# Side-chain changes in a minibinder against a cupin domain protein

## The target and its site

The target was an (S)-ureidoglycine aminohydrolase cupin domain-containing protein from Actinomycetes. The site lay mostly on its beta strands and adjoining loops, where nonpolar and aromatic side chains sat among several acidic ones.

Target sequence: MSDRLLSPDVLAHDLAPLTTLGDAEVGLWGMEPGVDHDTEADEVFVVLAGRGTVEFEDGEVVDLAPGVAVRLRAGERTTWTVTERLRKVYVAR

The starting design was a helical minibinder of 94 residues: MTEEEAQAIAVAALRKILSKRQADKVVVSMTLFARRSRRKGELITRASFREELKKAFRRVGYKQDDPEIFEEIVAIMFRVLSRVYSNFEGALNQ

Backbone model:
Amino acid sequence: MSDRLLSPDVLAHDLAPLTTLGDAEVGLWGMEPGVDHDTEADEVFVVLAGRGTVEFEDGEVVDLAPGVAVRLRAGERTTWTVTERLRKVYVAR
Amino acid sequence: MTEEEAQAIAVAALRKILSKRQADKVVVSMTLFARRSRRKGELITRASFREELKKAFRRVGYKQDDPEIFEEIVAIMFRVLSRVYSNFEGALNQ
Repeated sequence: MSDRLLSPDVLAHDLAPLTTLGDAEVGLWGMEPGVDHDTEADEVFVVLAGRGTVEFEDGEVVDLAPGVAVRLRAGERTTWTVTERLRKVYVAR
Repeated sequence: MTEEEAQAIAVAALRKILSKRQADKVVVSMTLFARRSRRKGELITRASFREELKKAFRRVGYKQDDPEIFEEIVAIMFRVLSRVYSNFEGALNQ
């Protein structure tokens, strides 16, 4: 059986383990509208659906919308504000 | 038990000490571990599961500091995942 197809529709779920690639993990993650604070891991993500912002400690604010790609580094403290249910695919180590 | 049901129980256990995003990522890590081990025909023991869970905690930046709570989480997650994946030590004998 081939393992090429990881998911027929990643947006069917709010959390989807997809695969590993070397030391990195690939998954889908989502957040309902709201505000949350976090300390980040080493990650790249691409927004597939939803809207919001992520604010970094230095005051930089990134608008989130489908197609936006962001690099997060381990230890960064962030504030996420989601206004439309967010789903992102991520690669993290 | 479905994979989704097991994931929800695991997230709930992790939420005692982790944020939602941290808990979700740890569940992804442990699901991928279970799938990978099954694919290789490798048995997951309580000890190997514990070590992999420690790695997942480090990946999300969490340093465990309460061994009783940590072992409780190990027990819960090991039990629920063993009902989904047959390659766990003691599967179906829970």

All structures and effects described here were computed, and none was confirmed by experiment. Each candidate was made from, and compared with, the best design up to that point, called the baseline.

In the starting model, binder helix 2 ran across the site, from target Trp29, Asp38 and Glu40 at one end to Pro17, Thr19 and Thr20 at the other. Helix 1 reached target His13, and helix 3 reached Glu25 and Arg93.

## Helix 2 and its flanking contacts

The first candidate combined E4R, R21K, R35Q and R59Q and was predicted to be strongly deleterious. In the baseline, binder Glu4 hydrogen-bonded to target His13, Arg21 formed salt bridges with Asp38 and Glu40, Arg35 bonded to the Pro17 backbone, and Arg59 paired with Glu25. The candidate could not be placed reliably on the target, and no single change could be blamed.

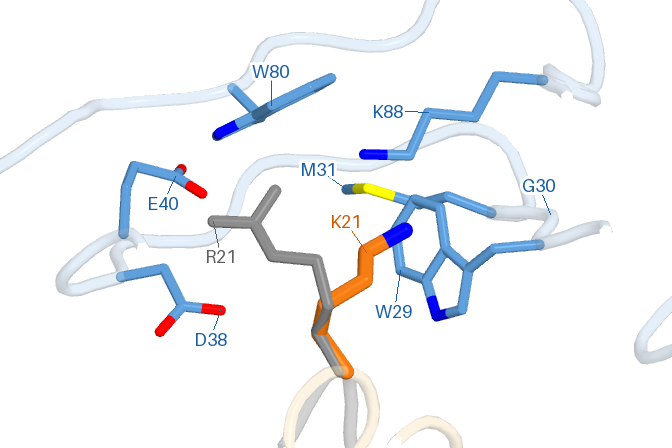
R21K laid onto the earlier design's pose near target Trp29, Asp38, Glu40 and Trp80, with the old side chain gray, the new one orange and target residues blue. These views use one predicted model apiece and draw its polar contacts as dashes; the text counts only contacts that most of the models share.

K25D, L32P, R35L and R59Q together were also far inferior by the score, and the model found no dependable binding position. Binder Lys25 had formed a salt bridge with target Glu43, which an aspartate might repel. Proline in place of Leu32 could have distorted helix 2, and both arginines lost their charge. Any of these might have contributed.

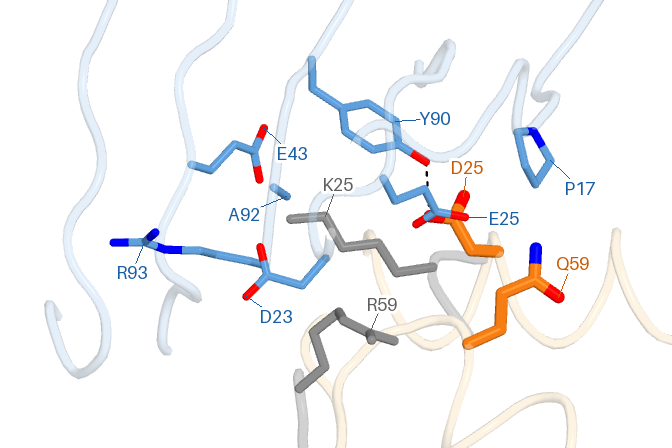
K25D and R59Q, with target Glu25, Glu43, Tyr90 and Arg93.

R35M alone was predicted to be neutral, so the baseline stood. Binder Arg35, in helix 2, had hydrogen-bonded to the backbone of target Pro17, whereas methionine rested against that proline. Binder Arg59 also gained a bond to the target Ala92 backbone. These gains may have offset the lost bond, and a positive charge at position 35 appeared dispensable.

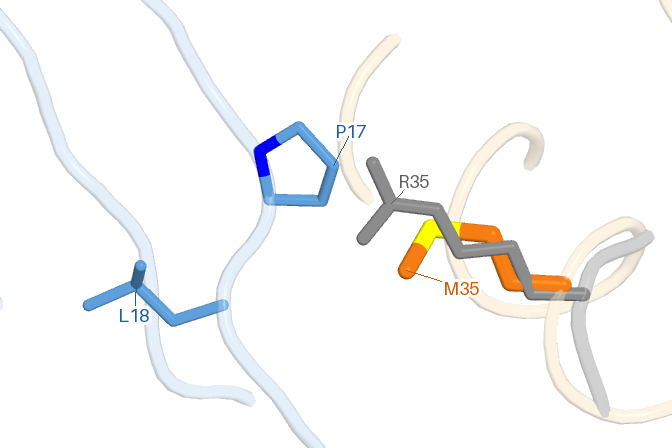
R35M beside target Pro17 and Leu18.

The next change, K20F, was inferior by the score. Binder Lys20, early in helix 2, had only grazed target Trp29 and Gly30, and phenylalanine made no lasting contact with the target. The added ring found no partner, although so small a loss of contact did not explain the decline.

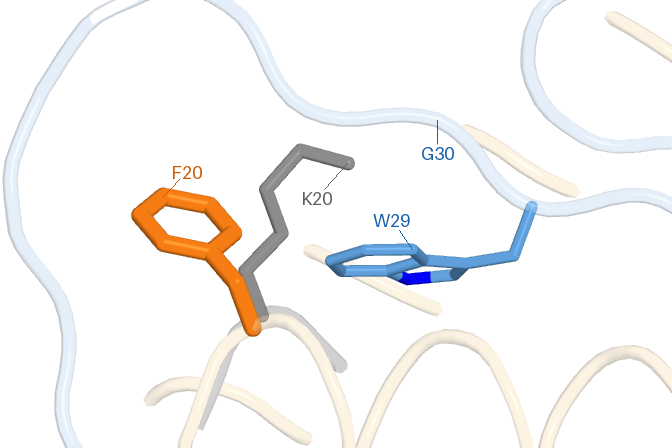
K20F near target Trp29 and Gly30.

A large deleterious effect was predicted for L32N. Binder Leu32, in helix 2, had nestled against target Pro17, Thr19, Thr20 and Glu25, and with asparagine the binder's placement became uncertain. The two side chains are similar in size, which suggested that the leucine's nonpolar surface mattered here.

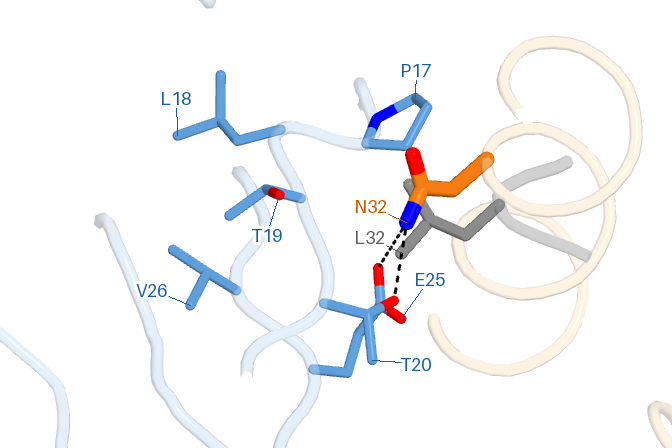
L32N among target Pro17, Thr19, Thr20 and Glu25.

A candidate carrying E4D, K25V, T31S and R35N was inferior by the score, and its position on the target was unresolved. Every change shortened a binder side chain that had touched the target: Glu4 at His13, Lys25 at Glu43, and Thr31 and Arg35 at Pro17. Reduced reach and the loss of the lysine's charge were plausible causes but could not be separated.

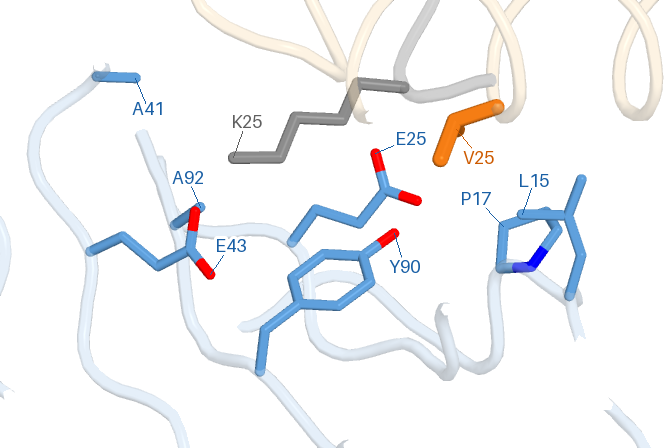
K25V, with target Glu43, Tyr90 and Ala92 among the surrounding residues.

## The regions around target Trp29 and Glu25

R21K on its own was predicted to be beneficial and became the baseline. Binder Arg21, in helix 2, had lain against target Trp29, Asp38 and Trp80 and formed salt bridges with Asp38 and Glu40. Lysine kept the Glu40 bridge and the packing against Trp29 and Asp38, but in this model lost the Asp38 bridge and the Trp80 contact. The contacts therefore did not account for the gain. Both residues sat near the like charge of target Lys88, and the smaller lysine head may have been easier to accommodate.

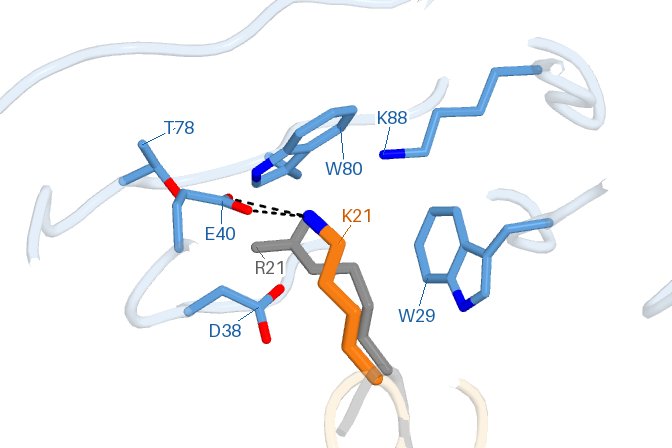
R21K with target Trp29, Asp38, Glu40, Trp80 and Lys88.

In helix 3, R59Y was predicted to be deleterious. Binder Arg59 had formed a salt bridge with target Glu25 and a hydrogen bond to the Asp23 backbone. Tyrosine hydrogen-bonded to Glu25, remained against Arg93 and added packing on Ala41 and Ala92. The broader contact apparently did not compensate for losing the charge pair and the backbone bond.

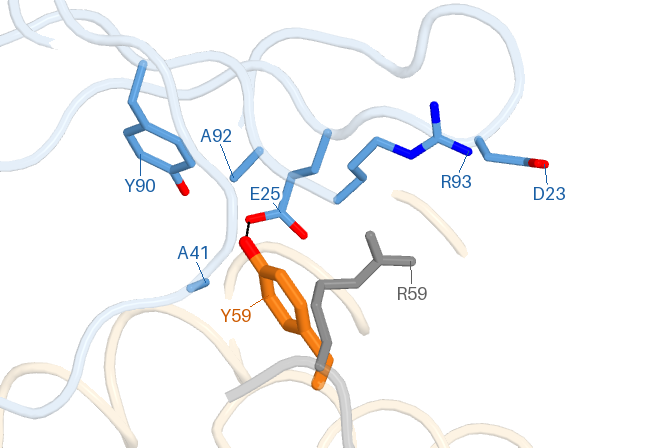
R59Y with target Asp23, Glu25, Ala41, Ala92 and Arg93.

L32Y left the design far inferior by the score. Like the leucine, tyrosine touched target Pro17, Thr19 and Thr20, but it no longer met Glu25. Binder Val28 picked up a contact with target Ala16, while binder Arg35 lost its bond to the Pro17 backbone. This rearrangement suggested that the bulky ring altered how helix 2 was seated.

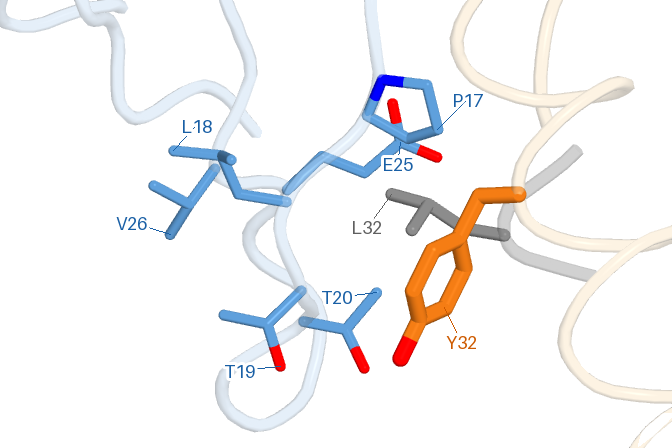
L32Y with target Pro17, Thr19, Thr20 and Glu25.

## The target stretch from His13 to Thr20

Made singly, E4R was superior by the score and was carried forward with R21K. Binder Glu4, in helix 1, had hydrogen-bonded to target His13. Arginine kept a bond and also lay against the histidine, and binder Lys21 came into contact with target Trp80. The longer side chain probably helped by covering more of the ring, and a positive charge may have suited this acidic target. Both E4R and R21K had been in the first candidate, which pointed to R35Q, R59Q or the combination as the source of that decline.

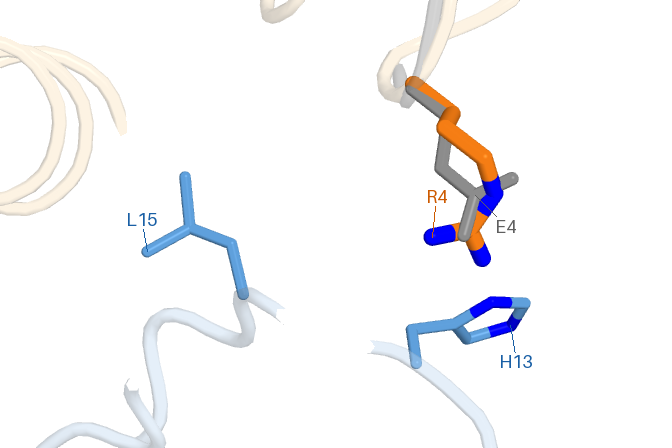
E4R beside target His13 and Leu15.

With L32S, the predicted effect was strongly deleterious. Of the leucine's partners on the target, serine retained only Pro17, leaving Thr19, Thr20 and Glu25. Binder Arg4 also let go of target His13, and Arg35 of the Pro17 backbone, despite some new packing by binder Val28 and Arg59. A small polar residue seemed unable to fill this space, with consequences as far away as helix 1.

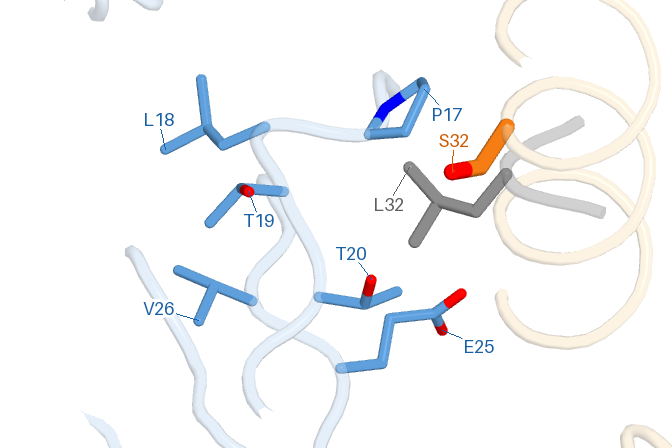
L32S with target Pro17, Thr19, Thr20 and Glu25.

Q7M was predicted to be beneficial and joined the baseline. Binder Gln7, in helix 1, had just brushed target Pro17, whereas methionine settled against both Leu15 and Pro17. Binder Arg35 gained packing on Pro17 as well, although Arg4 lost its hydrogen bond to His13. A flexible nonpolar side chain probably matched this hydrophobic patch better than an amide did.

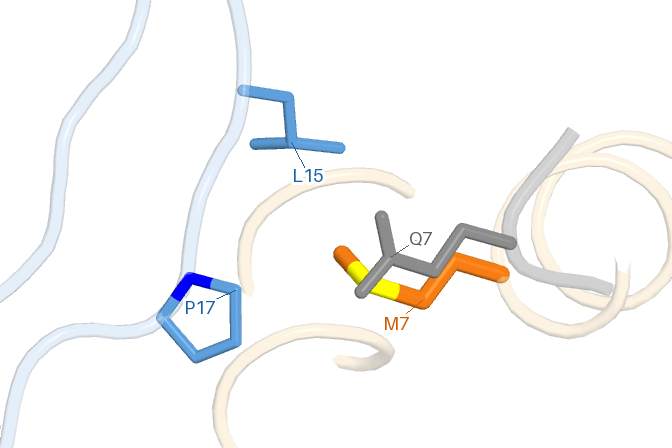
Q7M against target Leu15 and Pro17.

## The periphery and the helix 2 face

A75S was neutral by the score and was not retained. Binder position 75 lay in helix 4, and neither alanine nor serine made sustained contact with the target. Binder Lys21 lost its packing on target Trp80, evidently at little cost.

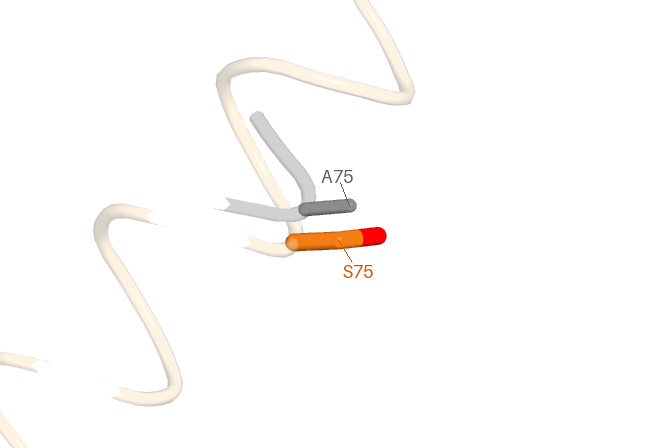
A75S, with no target residue close enough to be drawn.

No appreciable effect was predicted for S19K either, and the baseline was unchanged. Binder Ser19, in the loop before helix 2, had been in marginal contact with target Asp38. Lysine hydrogen-bonded to the backbone of target His37 instead. Such a bond at the rim probably competes with water and so adds little.

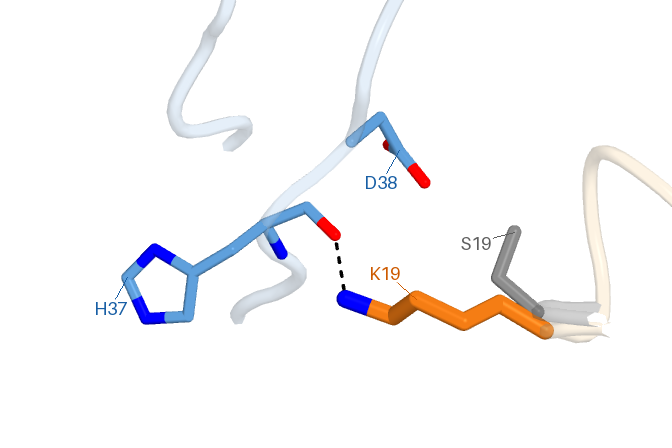
S19K near target His37 and Asp38.

The combination of E3R, R4Y, M7H and K21R was far inferior by the score and yielded no trustworthy arrangement of the complex. Binder Glu3 had hardly reached target Pro17, but the other changes replaced all the residues adopted so far. These were Arg4 at target His13 and the Leu15 backbone, Met7 on Leu15 and Pro17, and Lys21, by then bridging both Asp38 and Glu40. The result agreed with the earlier gains without isolating any change.

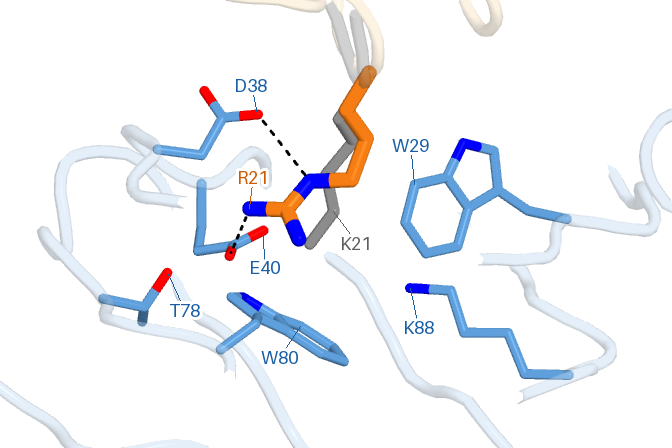
K21R with target Trp29, Asp38, Glu40, Trp80 and Lys88.

S29Q was predicted to be strongly deleterious. Binder Ser29, in helix 2, had hydrogen-bonded to target Glu25, which glutamine scarcely touched. New packing of binder Lys25 on target Tyr90 and of Val28 on Glu25 did not rescue the design, and binder Lys21 lost contact with Trp80. Glutamine can also donate hydrogen bonds, so it was probably too long for a gap that a short hydroxyl side chain spanned well.

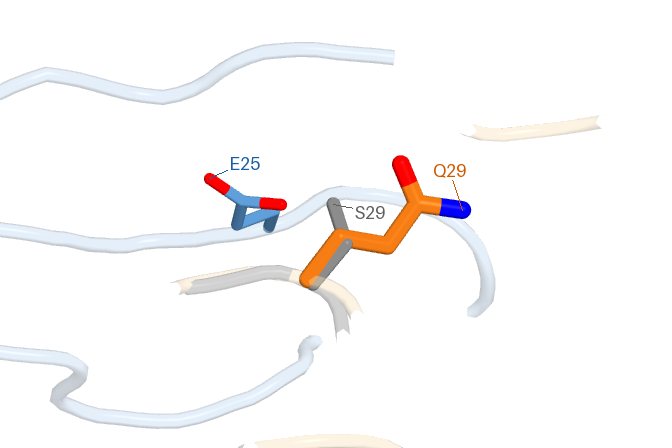
S29Q beside target Glu25.

By the score, L32F was far inferior. Phenylalanine retained the leucine's contacts with target Pro17, Thr19, Thr20 and Glu25 and added Leu18, while binder Lys21 lost Trp80. The contacts alone did not explain so large a drop. Together with the asparagine, serine and tyrosine results, it suggested that position 32 needed the size and branched shape of leucine as well as nonpolar character.

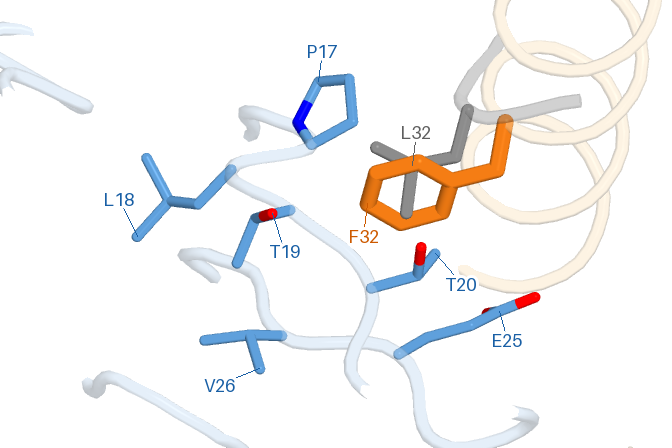
L32F with target Pro17, Leu18, Thr19, Thr20 and Glu25.

T31V, K55R, G61I and E71D together were predicted to be beneficial, and all were carried forward. In helix 2, binder Val31 lay on target Pro17 as threonine had, with a methyl in place of the hydroxyl. Binder Ile61, in the loop after helix 3, reached target Thr39, where glycine had made no stable contact. Binder positions 55 and 71 stayed clear of the target before and after. Added nonpolar contact was a plausible cause, but no individual change could be credited.

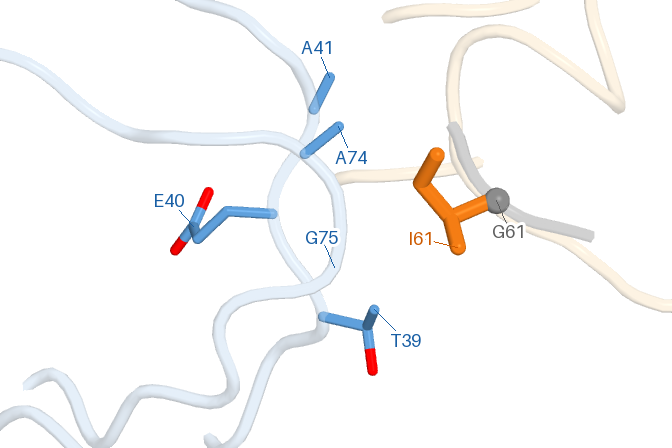
G61I near target Thr39, Glu40, Ala41 and Ala74.

For D24N, the prediction was a large deleterious effect. Binder Asp24, in helix 2, had rested against target Leu15 and Trp29 and hydrogen-bonded to the tryptophan. Asparagine kept only the Leu15 contact. Binder Lys21 also lost its salt bridge with target Asp38, and Ile61 came away from Thr39. Since the change barely altered size, the carboxylate was probably the key feature, as a stronger acceptor for the indole NH than an amide.

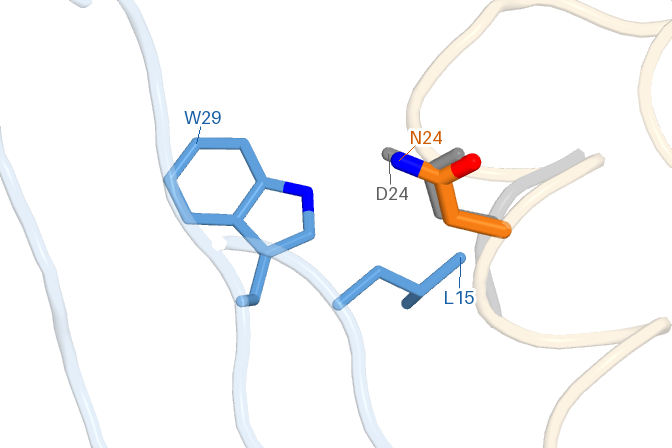
D24N with target Leu15 and Trp29.

## The resulting design and the target's preferences

The best design overall carried E4R, Q7M, R21K, T31V, K55R, G61I and E71D. It was far superior to the starting design by the score, and its interface was predicted with confidence.

Final sequence: MTEREAMAIAVAALRKILSKKQADKVVVSMVLFARRSRRKGELITRASFREELKRAFRRVIYKQDDPEIFDEIVAIMFRVLSRVYSNFEGALNQ

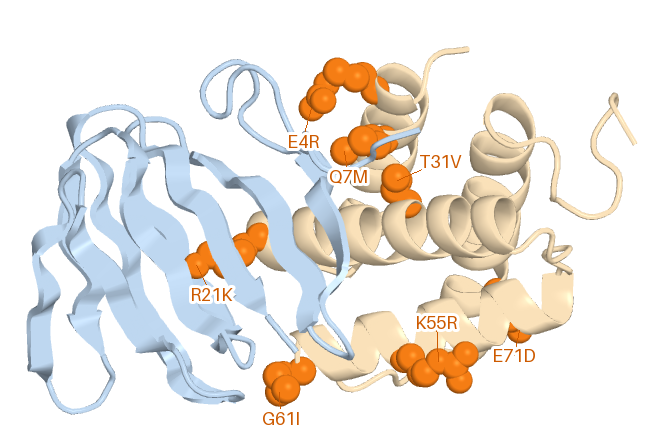
The whole final complex, with the target pale blue, the binder pale orange and side chains that differ from the start as orange spheres.

The predictions favored an interface carried by binder helix 2, with closely fitted residues at three positions: leucine at 32 against target Pro17, Thr19, Thr20 and Glu25, serine at 29 bonded to Glu25, and aspartate at 24 bonded to Trp29. Positive side chains faced the target's acids, with lysine preferred to arginine at 21 for Asp38 and Glu40, and arginine preferred to tyrosine at 59 for Glu25. Binder Lys25 paired with target Glu43 but was never changed alone.

Along target His13, Leu15 and Pro17, the predictions favored arginine at binder position 4 and methionine at 7, while position 35 accepted either. Binder Val28, Val31 and Ile61 supplied further nonpolar contact, although their individual value was not established.

The predictions argued against polar or aromatic replacements at binder position 32, a longer side chain at 29, loss of the carboxylate at 24, and the aromatic residues tried at 20 and 59. Extra contacts did not reliably help, and the models favored adding them only while the fit of helix 2 and its existing charge pairs were preserved.